Interviewer: How does a binder cover a largely helical patch where small nonpolar side chains lie among charged ones, which are costly to take out of water? That is the problem a ComEA family DNA-binding protein from Actinomycetes poses for a nanobody.

The target, possibly one domain of the protein, is: RARPARPTTGPAAGAGGGAGGSRPGTVNINTANAAALDQLPGVGPVTAEKIIAWRTQHGKFTRVDQLREVDGIGAKSYERMKDSVTVG

The starting nanobody is: QVQLQESGGGLVQAGGSLRLSCAASEHLSRFSVLGWFRQAPGKEREFVAAILVRLDITYYADSVKGRFTISRDNAKRTQYLQMSSLKPEDTAVYYCAAADSPEGPYLREAYDYWGQGTQVTVSS

Co-folded model of the target and the binder:
């Protein structure tokens, strides 16, 4: 294999003790930096900064579906990424 | 290598206005965030205002909202803090700052580059 270019994007592990860090293959949208957010499906550098701006203005995301409130993330983009993210 | 230089500080009467300038040694598009902080005697350096360079979104401390405006002039490599309706509690050394990353614009620890400060004194 020449280049493992992409991270694991499997579904967010759901259950049990959501305290603590991110699970492998998911991105914590409250703690991830712009580069990590940029790796999400449908998220480029501008949208990554908009995600960060949203959490800065509101304190934090309390639900993953609040990504729909971020300018540039519509229903289609949210459905593509919802299983790849967590609020922590 | 990045240098920030504040100017425009001074003595002003309460209710007055003052514009601070911060000249950068690099194009402002080089940075993700531009910001201003201040430090009064005996207090910690506190956040005043910030602007996200790419998105042109501004943030203000509650104590200055409606009175202060952050702006910039990319051609002059300069950011500005327009201060109006000044109060004695605005007396402080004001620092401009810039960051490579957009995270935490309220947090002084998120900023990578700092000026030397300019004194603003508001007399009653």
């Amino acid at each position: 294999r020449a280049r493992p270019a992409r991270p694991t994007t499997g579904p967010a592990a759901g259950a049990g003790g959501g305290a603590g860090g991110s699970r492998p293959g998911t991105v914590n949208i409250n703690t991830a930096n712009a580069a990590a957010l940029d790796q999400l499906p449908g998220v480029g550098p501008v949208t990554a900064e908009k995600i960060i701006a949203w959490r800065t203005q509101h304190g934090k995301f309390t639900r993953v579906d609040q990504l729909r409130e971020v300018d540039g993330i519509g229903a289609k983009s949210y459905e593509r990424m919802k299983d790849s993210v967590t609020v922590g | 290598q990045v240098q920030l230089q504040e100017s425009g500080g001074g003595l002003v009467q309460a209710g007055g206005s003052l514009r601070l300038s911060c000249a950068a040694s690099e194009h402002l598009s080089r940075f993700s965030v531009l910001g201003w902080f201040r430090q009064a005697p005996g207090k910690e350096r506190e956040f005043v205002a910030a602007i996200l360079v790419r998105l042109d979104i501004t943030y203000y401390a509650d104590s200055v909202k409606g009175r202060f405006t952050i702006s910039r002039d990319n051609a002059k490599r300069t950011q500005y803090l327009q201060m109006s309706s000044l109060k004695p509690e605005d007396t402080a050394v004001y620092y401009c700052a810039a960051a490579d990353s957009p995270e935490g614009p309220y947090l002084r620890e998120a900023y990578d580059y700092w000026g030397q400060g300019t004194q603003v004194t508001v007399s009653s």

Designer: Every structure and effect here is a prediction, and none rests on a binding measurement. Numbering is sequential along each chain, with no antibody scheme.

Interviewer: What comes of R to K at position 54 with Y to L at position 106?

Designer: The predicted effect is negative, so the start remains the incumbent. R54, in CDR2, lies against target V46 and forms a salt bridge with target E49, while Y106, in CDR3, touches target T56. The mutant cannot be placed reliably, and neither replacement can be singled out.

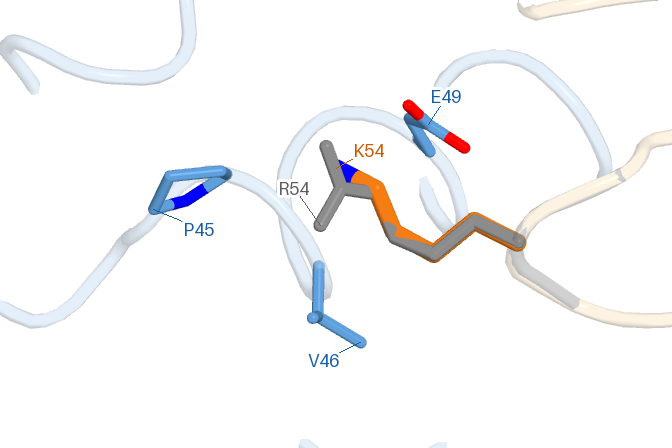
R to K at position 54 near target P45, V46 and E49, with the old side chain gray, the new orange and the target blue. Each close-up shows one of several predicted models, with close polar atoms joined by dashes; the text follows the consensus of the predictions, so the two can differ.

Interviewer: And P to V at position 105?

Designer: This mutant is more likely to bind, by the model, and becomes the incumbent. Proline rests on target T56, whereas valine only grazes it, and the pose shifts. Removing proline's backbone constraint may let CDR3 settle better.

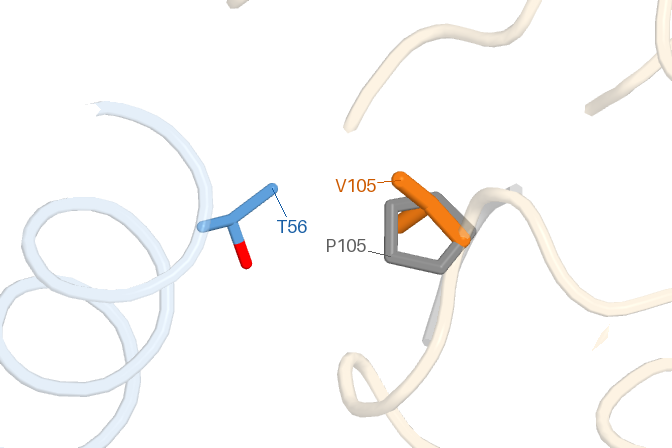
P to V at position 105 beside target T56.

Interviewer: What about R to F at position 54?

Designer: The predicted effect is strongly negative. Phenylalanine cannot reproduce arginine's salt bridge to target E49, which may be why no dependable pose emerges.

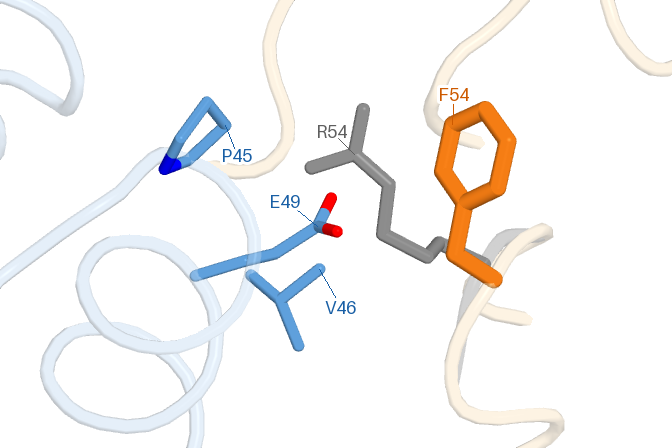
R to F at position 54, with target P45, V46 and E49.

Interviewer: How does P to N at position 102 fare?

Designer: Binding becomes far less likely, by the model. P102 sits against target A34 and E49, and the mutant's placement is uncertain. This proline may supply both a nonpolar surface and a useful loop shape.

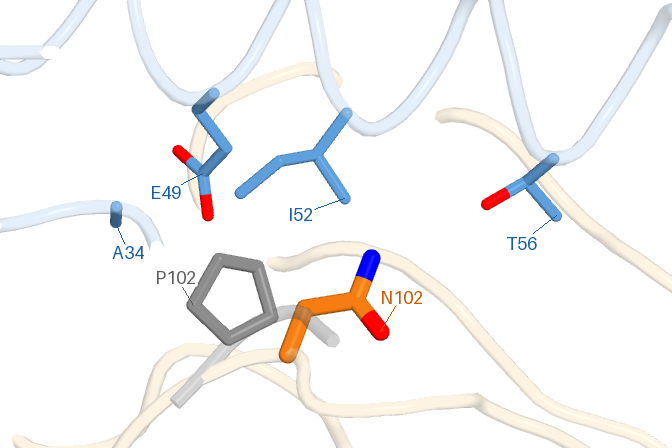
P to N at position 102 near target A34, E49, I52 and T56.

Interviewer: Suppose we pair E to W at position 103 with L to E at position 107.

Designer: The predicted effect is large and positive, and both carry forward. E103 touches target N33 and I52 and hydrogen-bonds to the backbone of target A34. The broader tryptophan lies against target R6, P7 and N33, with a backbone hydrogen bond to target R55. Position 107 goes from no lasting contact to brushing target R3 and P4, where a negative charge may suit the arginine.

The pose also shifts. Binder S32 gains a hydrogen bond to target E49, R54 gains a backbone one and reaches target P45, and P102 loses its contact with that glutamate. Neither replacement can take sole credit.

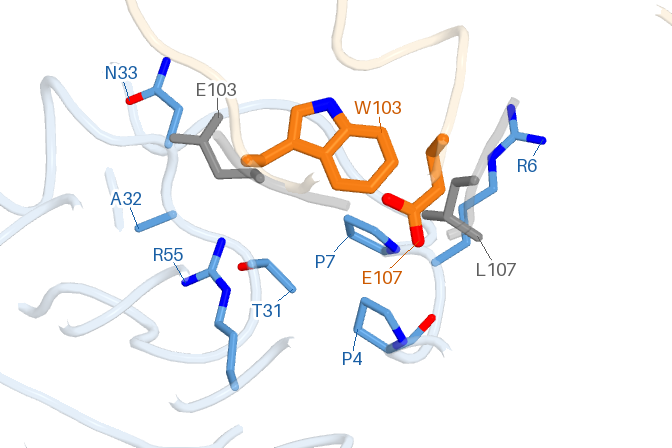
E to W at position 103 and L to E at position 107, with target P4, R6, P7, N33 and R55.

Interviewer: What of Y to F at position 106 plus E to G at position 109?

Designer: By the model, this mutant is much less likely to bind. Y106 contacts target T56, while E109 has no steady partner. With the tyrosine hydroxyl gone and a flexible glycine added, the pose is unresolved, and either change could be responsible.

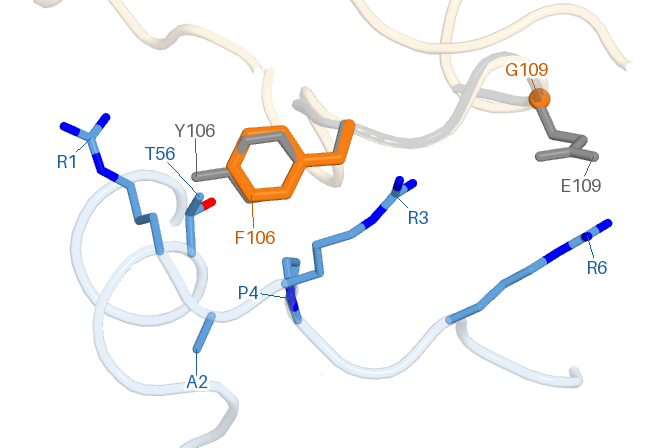
Y to F at position 106 and E to G at position 109, with target R3, P4, R6 and T56.

Interviewer: And L to Q at position 55?

Designer: It has a strongly negative predicted effect. L55 nestles against target E49 and K50, with a backbone hydrogen bond to the former. Glutamine yields no trustworthy pose, perhaps because its amide suits their hydrocarbon stems poorly.

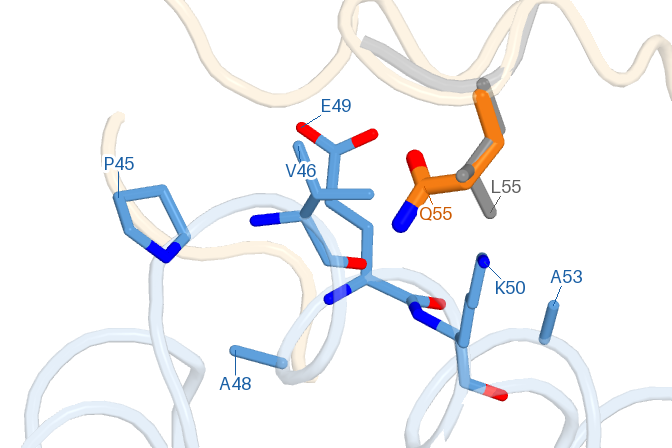
L to Q at position 55 near target V46, E49, K50 and A53.

Interviewer: What does E to G at position 109 do alone?

Designer: The predicted effect is about neutral, and the incumbent stays. The pose moves, but neither residue holds a target contact. That suggests the earlier pair suffers mainly from Y to F at position 106.

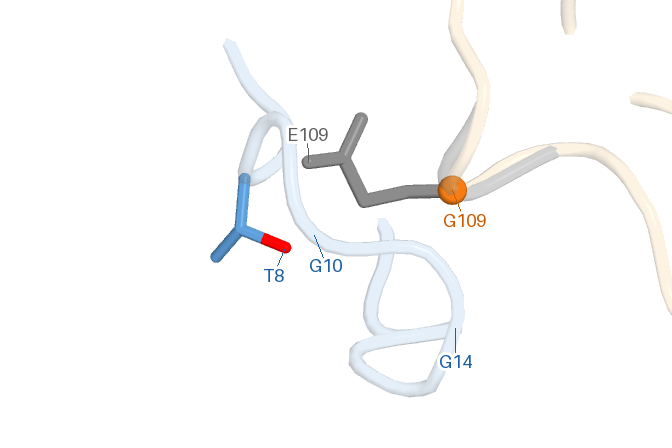
E to G at position 109, with target T8, G10 and G14.

Interviewer: How about Y to H at position 59?

Designer: The model makes binding far less likely. Y59 leans on target T56, and a smaller, more polar ring may not fill that space, though the mutant's pose is too uncertain to tell.

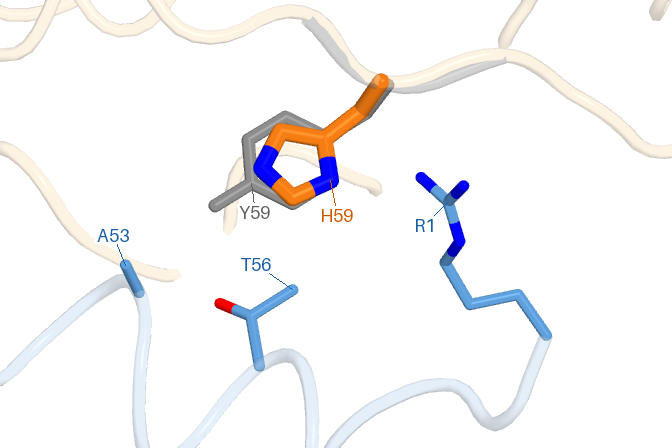
Y to H at position 59 near target R1, A53 and T56.

Interviewer: And Y to N at position 106?

Designer: The predicted effect is sharply negative. Tyrosine reaches target T56, but the shorter asparagine keeps no stable contact. Taken with the phenylalanine mutant, this suggests that both ring and hydroxyl matter.

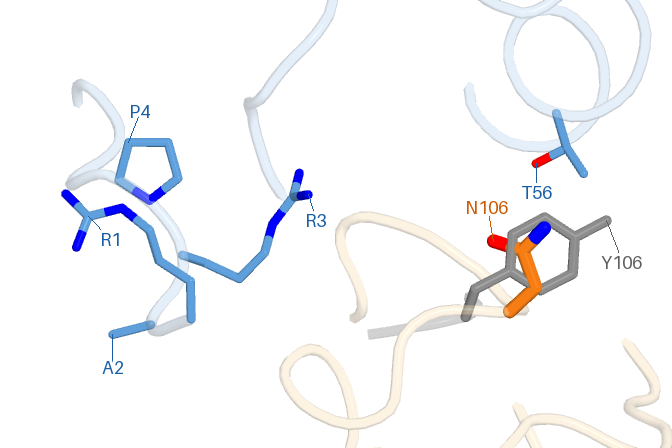
Y to N at position 106, with target R3, P4 and T56.

Interviewer: What happens with W to L at position 103 and E to M at position 107?

Designer: That mutant is much less likely to bind, by the model, and has no settled pose. It gives up the large ring against target R6, P7 and N33, along with the charge near target R3. The two losses cannot be separated.

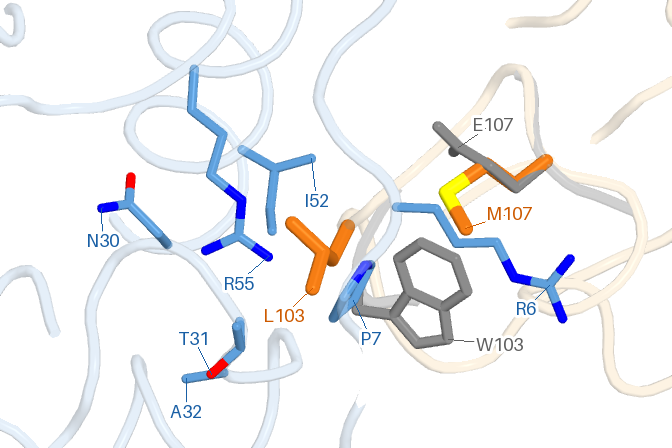
W to L at position 103 and E to M at position 107, with target R6, P7, I52 and R55.

Interviewer: What about L to E at position 52?

Designer: A large negative effect is predicted, with no reliable placement. Binder L52 covers target A53. Glutamate would presumably put a charge against that methyl group, close to the target's acidic E49.

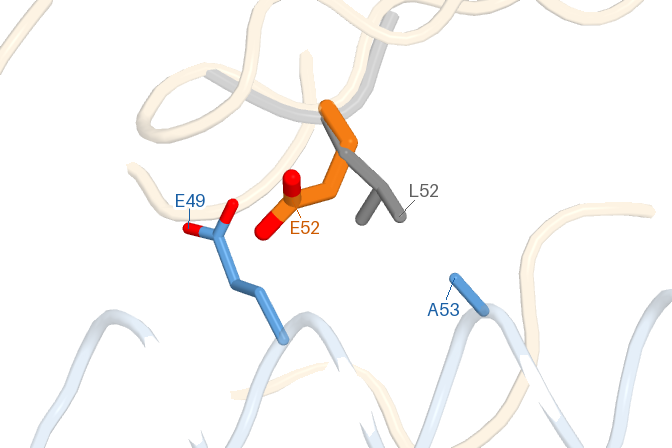
L to E at position 52 beside target E49 and A53.

Interviewer: And L to H at position 55?

Designer: Binding is far less likely, by the model. Leucine's packing against target E49 and K50 gives way to an uncertain pose. A flat, polar ring may fit there badly.

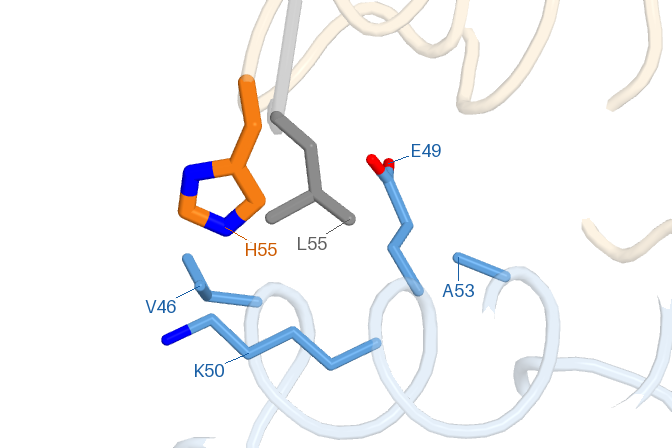
L to H at position 55 near target V46, E49, K50 and A53.

Interviewer: How do L to F at position 55 and Y to F at position 59 fare together?

Designer: Their predicted effect is heavily negative, and no clear pose forms. Extra bulk against target E49 and K50 could be the cause, as could losing the hydroxyl from the ring that meets target T56.

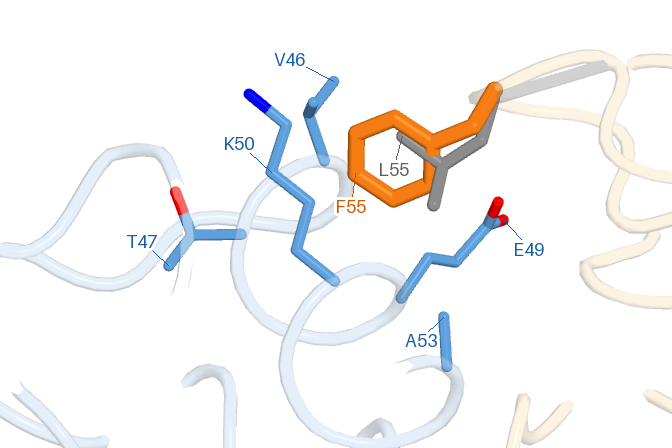
L to F at position 55, with target V46, E49, K50 and A53.

Interviewer: What does R to E at position 54 do?

Designer: It leaves the nanobody far less likely to bind, by the model. Glutamate still touches target V46 and E49 and keeps the backbone hydrogen bond, but loses the salt bridge and the contact with target P45. Repulsion between the two acids is a plausible reason.

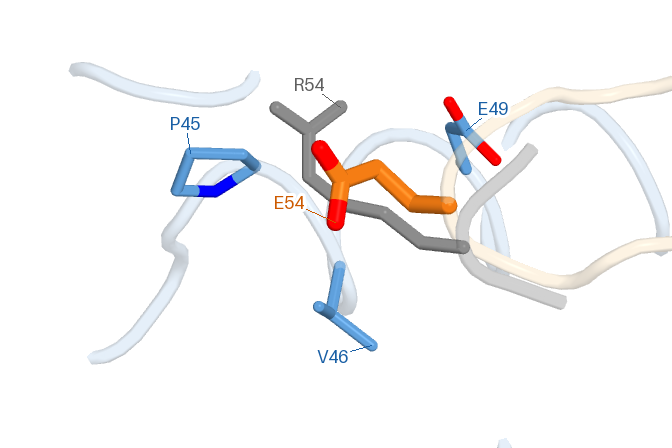
R to E at position 54 beside target P45, V46 and E49.

Interviewer: And L to V at position 55?

Designer: The predicted effect is positive, making this the incumbent. Valine preserves the packing against target E49 and K50 and the backbone hydrogen bond. Binder V53 gains its own backbone hydrogen bond to target E49, while V105 leaves target T56. A shorter aliphatic side chain may let CDR2 sit closer.

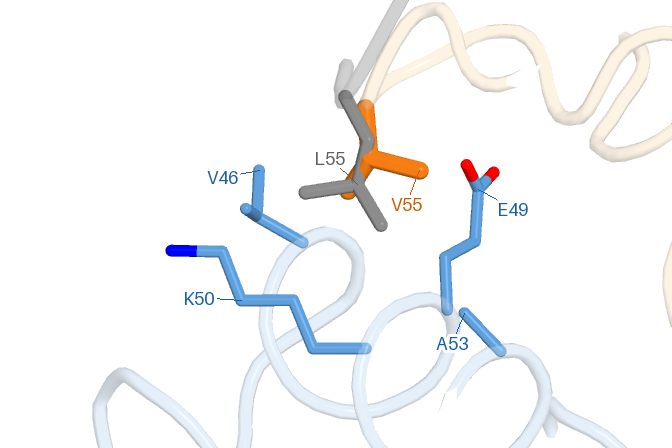
L to V at position 55 near target V46, E49, K50 and A53.

Interviewer: Which design is best overall?

Designer: This incumbent, which carries V55, W103, V105 and E107. By the model, it is far more likely to bind than the start, and its interface is predicted with confidence.

Its sequence is: QVQLQESGGGLVQAGGSLRLSCAASEHLSRFSVLGWFRQAPGKEREFVAAILVRVDITYYADSVKGRFTISRDNAKRTQYLQMSSLKPEDTAVYYCAAADSPWGVYEREAYDYWGQGTQVTVSS

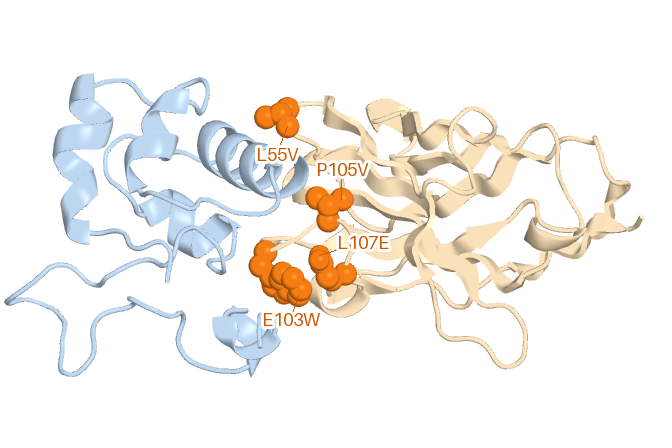
The final complex, with the target pale blue, the binder pale orange and side chains that differ from the start as orange spheres.

Interviewer: So what does this target want from a binder?

Designer: The predictions favor surrounding target E49, with a salt bridge from binder R54, a hydrogen bond from S32 and backbone hydrogen bonds from binder positions 53 to 55. They favor a nonpolar residue at 52, a compact aliphatic one at 55, and tyrosines at 59 and 106 against target T56.

In CDR3, S101 meets target A35, and P102 forms a hydrogen bond with target A34, backbone to backbone. The model prefers proline at 102, valine over proline at 105, and W103 together with E107. It argues against removing arginine at 54, putting an acid at 52, making 55 polar, or shrinking either tyrosine.